# Side-chain changes in a minibinder against a putative bacterial nucleotidyltransferase

The target was a putative nucleotidyltransferase from bacteria.

Target sequence: MVEMYMIWITSDRIEPTMKVKNVKIPIAQIKELCQLYHINKFALFGSVLRDDFMPNSDIDVLVEFQVGYTPGFFKLHQIQEEISQLFDGRKIDLVTPKFLNYQIRDQILDEMEVCYVAKG

Starting minibinder: NNKAKKKAEKRLRKAYKLEELMLKLIDTIDEYRDAVKNSDGSEEDAEILKQMLRLIIRLIQQIIEVLQSDQ

This is the structural model for those sequences.
């Protein structure tokens, strides 16, 4: 039943891209990347969601990896470059929950825009 | 006062960014050391080691940039 529901939602998505305030989100490509690297959650935060976003601003991305699939930082850097290609080569500041300062974590979680969540 | 508190919070966030970059640098250096130890001398392994060194250099450059942003 859950698999049929997920297939139905996936196959019936009318919007191949999602738009936040400042950028178009290539949802299908993000989903494929997340499935490839075992990413459970992909979210945008920071200036990309606000009016102070500049043409040369970095895009702040939060990802959460499936337990047991967290890469070393070199591989994480390679994934960051792959995400950059999905956003037309714009610089990506890729972070994980492990490296979030507790002082800013709640702010980021409160303001972030979730683009992908794995369904299990 | 509120102005002094906000200035202190900005310095703390900068210190956190430096710590984050230092942790990434240490992790990448450890990955590099392990890769050197396990290398079979192939051209493929040499290219991976070169890419790791380029990342290490970039992290050092980022740390320097953060330190200089107080200017």
């Amino acid at each position: 039943m859950v698999e049929m529901y997920m297939i139905w939602i996936t196959s019936d998505r009318i919007e191949p891209t999602m738009k936040v305030k400042n950028v178009k989100i290539p949802i299908a490509q993000i989903k494929e990347l997340c499935q490839l690297y075992h990413i459970n959650k992909f979210a945008l935060f920071g200036s990309v969601l606000r009016d102070d976003f500049m043409p040369n601003s970095d895009i702040d991305v939060l990802v959460e990896f499936q337990v047991g699939y967290t890469p070393g930082f070199f591989k994480l850097h390679q994934i960051q470059e792959e995400i950059s290609q999905l956003f037309d080569g714009r610089k990506i500041d890729l972070v994980t929950p492990k490296f979030l300062n507790y002082q800013i974590r709640d702010q980021i979680l409160d303001e972030m825009e979730v683009c992908y969540v794995a369904k299990g | 006062n509120n102005k002094a508190k906000k200035k202190a919070e900005k310095r703390l966030r900068k210190a956190y960014k430096l710590e984050e970059l230092m942790l990434k640098l240490i992790d990448t250096i450890d990955e590099y050391r392990d890769a050197v130890k396990n290398s079979d001398g192939s051209e493929e392994d040499a290219e991976i080691l070169k890419q790791m060194l380029r990342l290490i250099i970039r992290l050092i450059q980022q740390i320097i940039e953060v330190l200089q942003s107080d200017q």

All structures and binding outcomes below were computational predictions, and none was measured.

## 1. D27N+E31Q

With D27N+E31Q, predicted binding became worse than that of the parent sequence, meaning the best design so far. Binder Asp27 had hydrogen-bonded to the backbone of target Phe73, and binder Glu31 to that of Phe73 and Phe74. The variant could not be placed reliably. Amides generally accept hydrogen bonds less strongly than carboxylates, a possible cause, though the changes were not separated.

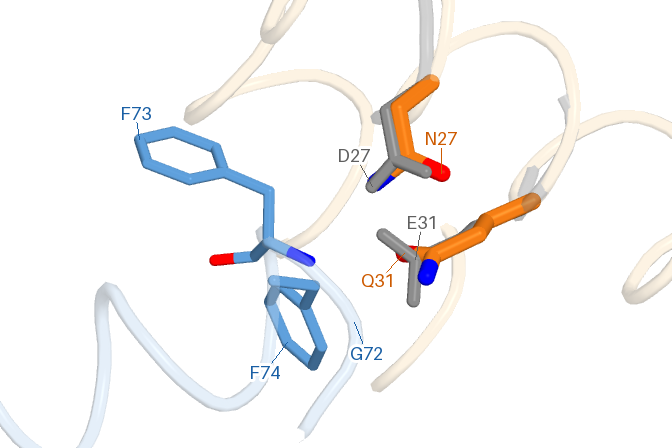
D27N+E31Q laid onto the earlier pose near target Gly72, Phe73 and Phe74, with old side chains gray, new ones orange and target residues blue. Here and below, any dashes link polar atoms that lie close in one sampled model; the discussion ignores those that don't recur across predictions.

## 2. Y16H+L59R

After Y16H+L59R, the binder showed a loss in predicted affinity. Binder Tyr16 had rested against target Leu100 and Asn101, and binder Leu59 against target Phe73. No dependable pose emerged. Either the smaller ring or a charge introduced at a hydrophobic contact could have been responsible.

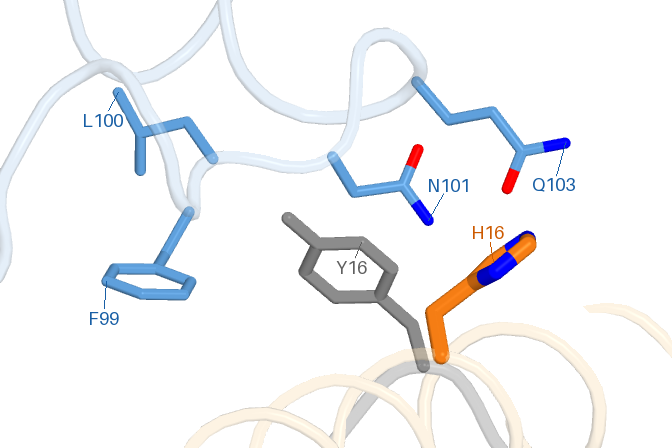
Y16H laid onto the earlier pose near target Phe99, Leu100, Asn101 and Gln103.

## 3. E31D

Modelled binding by the E31D variant trailed that of the parent sequence. Binder Glu31 had lain against target Gly72 while bonding to the adjoining backbone, whereas the variant's placement was uncertain. Aspartate kept the charge but was a methylene shorter, suggesting that side-chain length mattered.

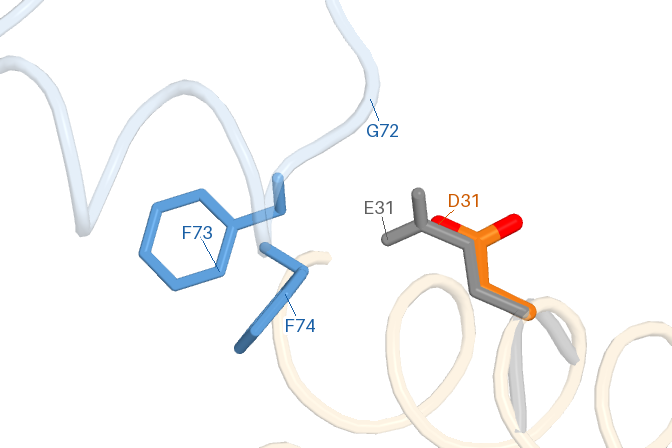
E31D laid onto the earlier pose near target Gly72, Phe73 and Phe74.

## 4. R54A

In a word, the prediction for R54A was better, and this variant became the parent sequence. Neither arginine nor alanine at this position in the binder's second helix touched the target consistently. The pose shifted, but local contacts did not explain the gain.

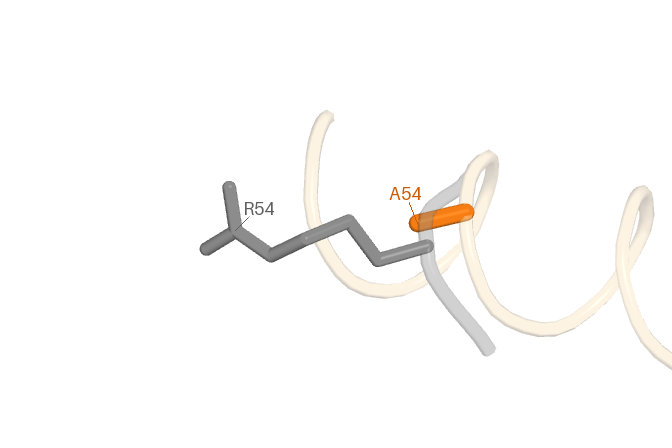
R54A, with no target residue near enough to be drawn.

## 5. L23Y+Q51E

L23Y+Q51E was expected to lower affinity. Binder Leu23 had packed against target Phe99, which tyrosine only grazed, while binder position 51 stayed against target Phe74 as glutamate. A poorly fitting tyrosine or a new charge beside an aromatic ring might each have contributed.

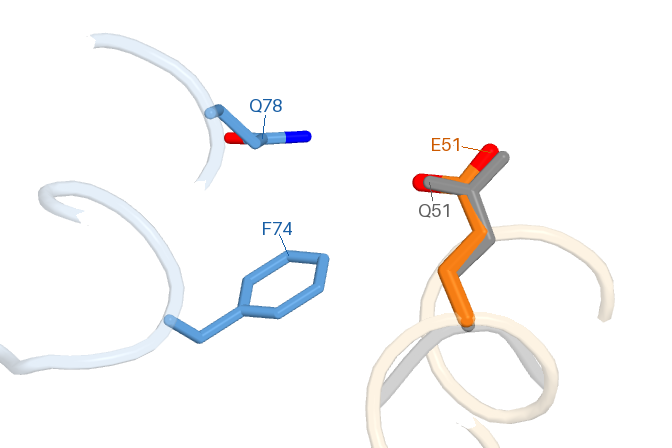
Q51E beside target Phe74 and Gln78.

## 6. M52F

For M52F, predicted binding became far worse. Binder Met52, in the second helix, had leaned on target Phe74, and phenylalanine left no credible pose. The rigid ring probably could not fit a space to which flexible methionine had adapted.

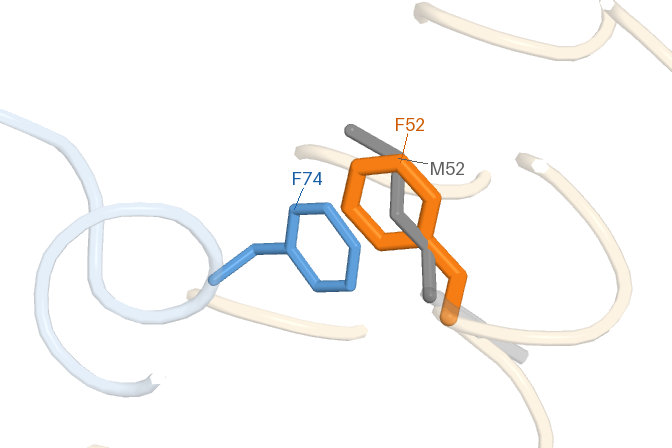
M52F beside target Phe74.

## 7. L55F+R58D

After L55F+R58D, computed affinity fell below that of the parent sequence. Like leucine, binder Phe55 met target Phe73, Phe74 and His77, so its bulk reached no new partner. Binder Arg58 had only brushed target His77, and aspartate made no lasting contact. The loss could not be assigned to either change.

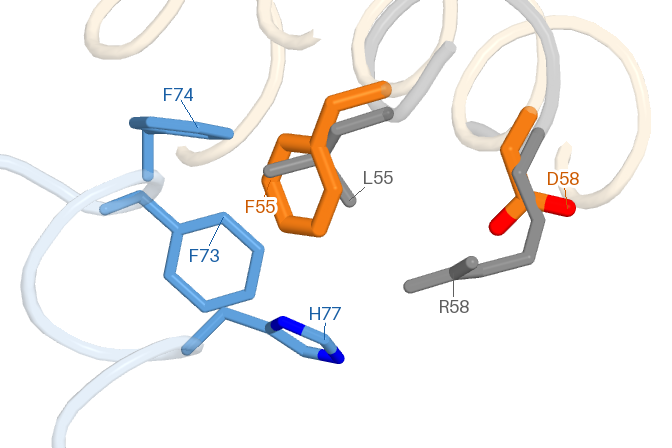
L55F+R58D beside target Phe73, Phe74 and His77.

## 8. D27W

Predicted binding by the D27W variant trailed far behind that of the parent sequence. Binder Asp27 had nestled against target Gly72 and Phe99, hydrogen-bonded to the Phe73 backbone and formed a salt bridge with Lys98. With tryptophan, no reliable complex was obtained. The large neutral ring could not replace the carboxylate's interactions and probably crowded the site.

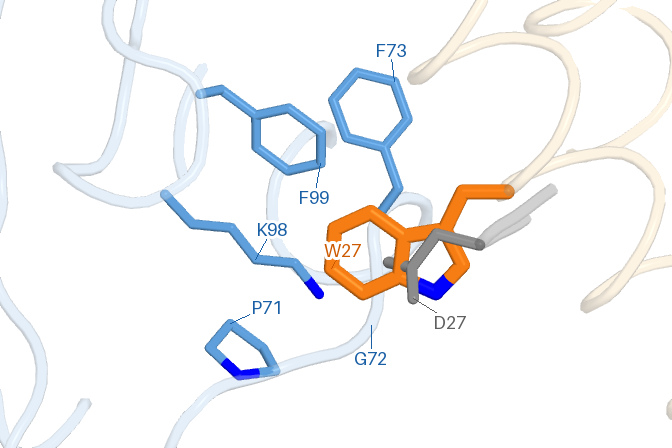
D27W among target Pro71, Gly72, Phe73, Lys98 and Phe99.

## 9. Y16F+E19Y

The forecast for Y16F+E19Y was, in short, far worse. In the parent sequence, binder Tyr16 lay against target Gln103 and binder Glu19 had no regular partner. The variant's position on the target was unresolved. Losing the hydroxyl at 16, or trading a charge for a bulky ring at 19, may have disturbed the fit along this polar stretch.

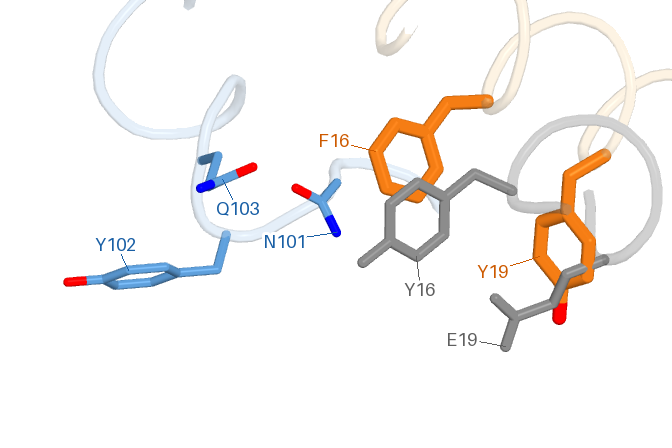
Y16F+E19Y near target Asn101, Tyr102 and Gln103.

## 10. E20R

E20R was expected to raise affinity, and it was carried forward. Binder Glu20, in the first helix, had scarcely reached target Phe99. Arginine packed against that ring and formed salt bridges with target Asp60 and Asp93. Replacing a negative charge with a long, positive side chain opposite these acidic strand residues plausibly explained the gain.

Elsewhere, binder Lys17 paired with target Asp58, and binder Tyr16 moved from target Gln103 to Ile104. The improvement came even though binder Arg13 approached the like-charged target Arg50 and binder Glu31 lost its packing against target Phe74.

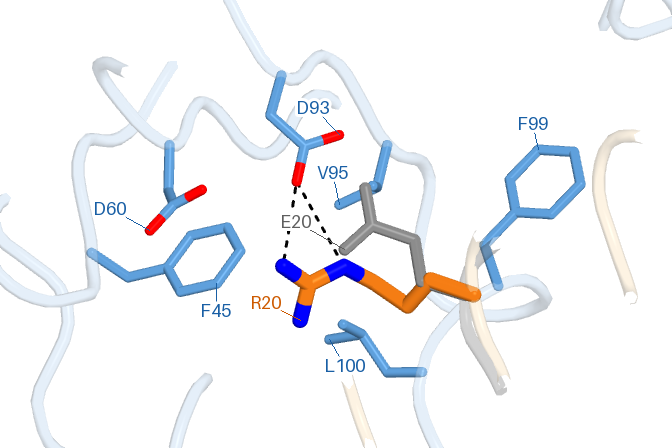
E20R, with the old binder laid onto the new pose, near target Phe45, Asp60, Asp93, Val95, Phe99 and Leu100.

## 11. Q71N

When it came to Q71N, modelled binding worsened. Neither glutamine nor asparagine at the binder's C-terminus engaged the target steadily, so the contacts offered no explanation.

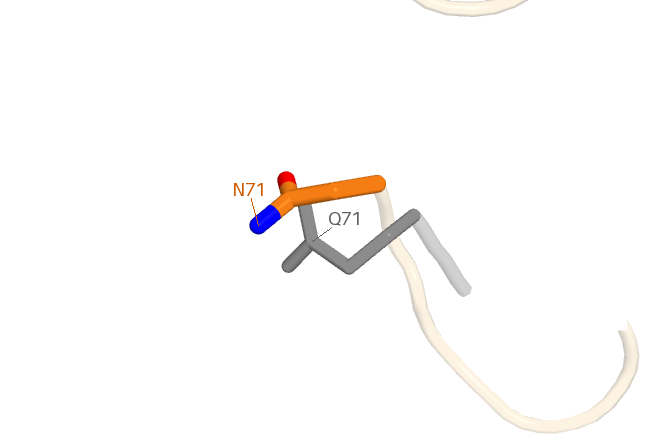
Q71N, with no target residue within drawing range.

## 12. K10R+I48L

After K10R+I48L, the binder lost predicted affinity. Binder position 10 had no stable target contact with either residue. At binder position 48, leucine packed against target Phe74, which isoleucine had only skimmed. The fuller contact did not account for the decline, and neither change was tested alone.

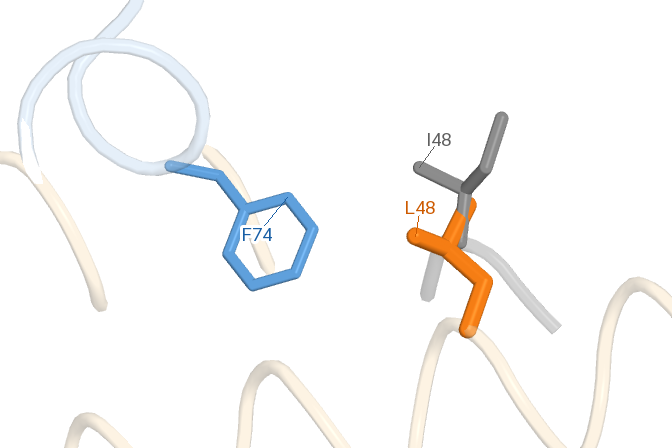
I48L beside target Phe74.

## 13. L18I+R58L

Computed binding by the L18I+R58L variant surpassed that of the parent sequence, which it replaced. Binder position 18 made no consistent target contact before or after. Binder Arg58 had hydrogen-bonded to target His77 in the parent sequence, whereas leucine made only glancing contact. That bond was apparently dispensable, but the contacts did not reveal which change helped.

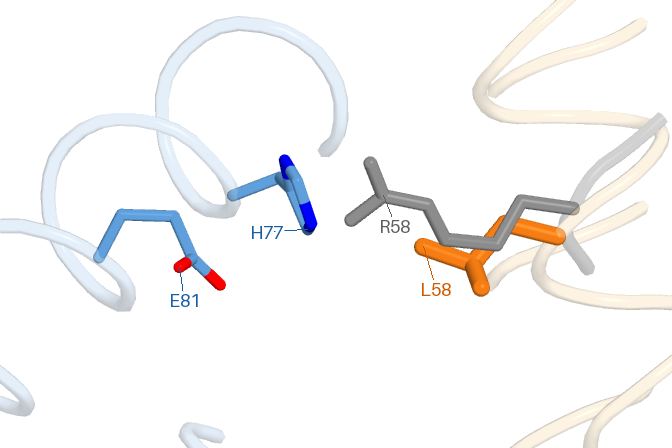
R58L near target His77 and Glu81.

## 14. L55D

Put briefly, the prediction for L55D was far worse. Binder Leu55 had packed against target Phe73, Phe74 and His77, and aspartate retained only His77. A short, charged side chain presumably suited this aromatic patch poorly.

The effects extended to the binder's first helix. Lys24 left target Phe73, while Asp27 and Glu31 lost their backbone hydrogen bonds to target Phe73 and Phe74, respectively. A new salt bridge from binder Lys17 to target Asp60 and new packing of binder Glu31 against target Phe73 did not compensate.

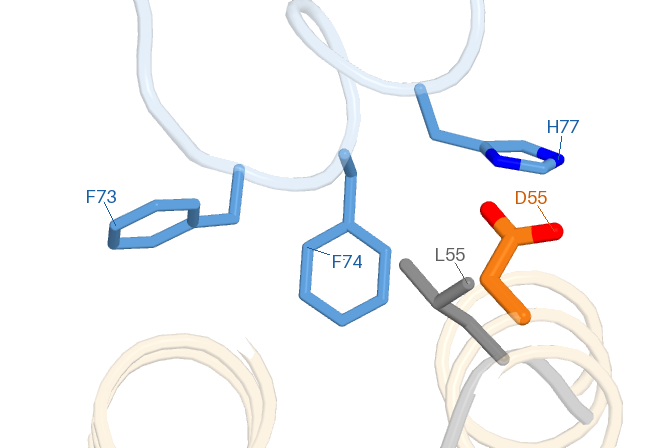
L55D beside target Phe73, Phe74 and His77.

## 15. K37E+Q71N

K37E+Q71N was expected to leave affinity essentially intact, and the parent sequence was retained. Neither binder position held a target contact before or after. Q71N alone had fared worse in an earlier background, but the contacts did not explain the difference.

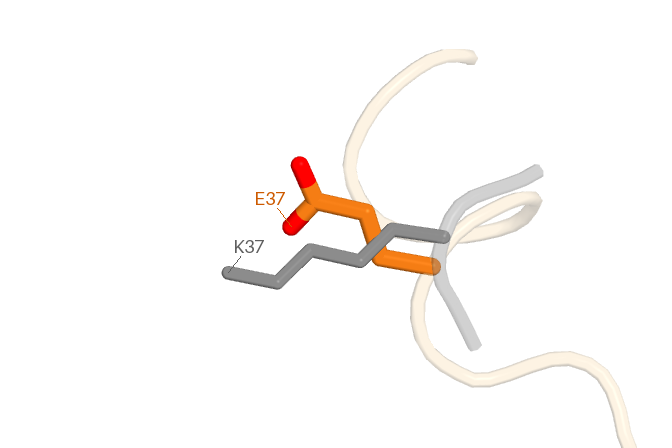
K37E, with no target residue close enough to be shown.

## 16. E31D+I48L

With E31D+I48L, predicted binding became worse. Binder Asp31 kept glutamate's contact with target Gly72 and its hydrogen bonds to the Phe73 and Phe74 backbone. Both it and binder Leu48 also packed against target Phe74. Aspartate could therefore reach the backbone, and any penalty for its shortness was probably subtler than a missing bond. Both changes had appeared in earlier unfavorable variants, and their shares here remained unresolved.

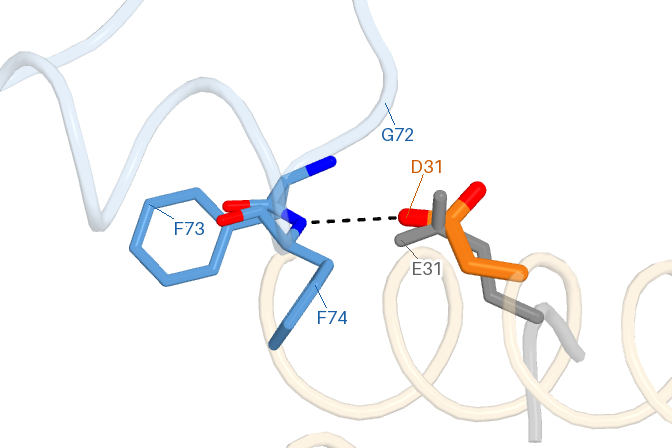
E31D beside target Gly72, Phe73 and Phe74.

## The best design and the target's preferences

The best design was variant 13, which combined L18I, E20R, R54A and R58L. Its predicted binding was far better than that of the starting design, and its interface was modelled with confidence.

Final sequence: NNKAKKKAEKRLRKAYKIERLMLKLIDTIDEYRDAVKNSDGSEEDAEILKQMLALIILLIQQIIEVLQSDQ

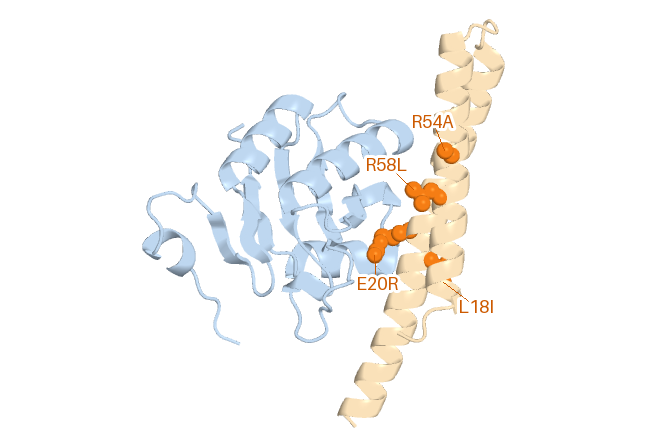
The final complex, with the target pale blue, the binder pale orange and side chains that differ from the start shown as orange spheres.

The predictions favored flexible or aliphatic side chains against the target's aromatic patch of Phe73, Phe74 and His77. Binder Met52 and Leu55 had the clearest support, with Gln51 and Leu59 alongside and Leu23 against target Phe99. At the patch's edge, they favored carboxylates directed at the target backbone: binder Asp27, which also paired with target Lys98, and glutamate rather than aspartate at binder position 31.

Opposite the target's acidic residues, the predictions favored positive charge, most clearly binder Arg20 against target Asp60 and Asp93. In the final model, binder Arg13, Lys17 and Lys24 paired with target Asp52, Asp58 and Asp93, respectively, and binder Glu65 with target Lys91, although these positions were never varied. Binder Tyr16 and Glu19 met target Asn101, and had been changed only in pairs of substitutions.

The single changes most strongly disfavored were aromatic rings at binder positions 27 and 52 and aspartate at 55. Extra packing against target Phe74 did not guarantee a predicted gain, while alanine at 54 and the Ile18–Leu58 pair were favored despite little direct contact with the target.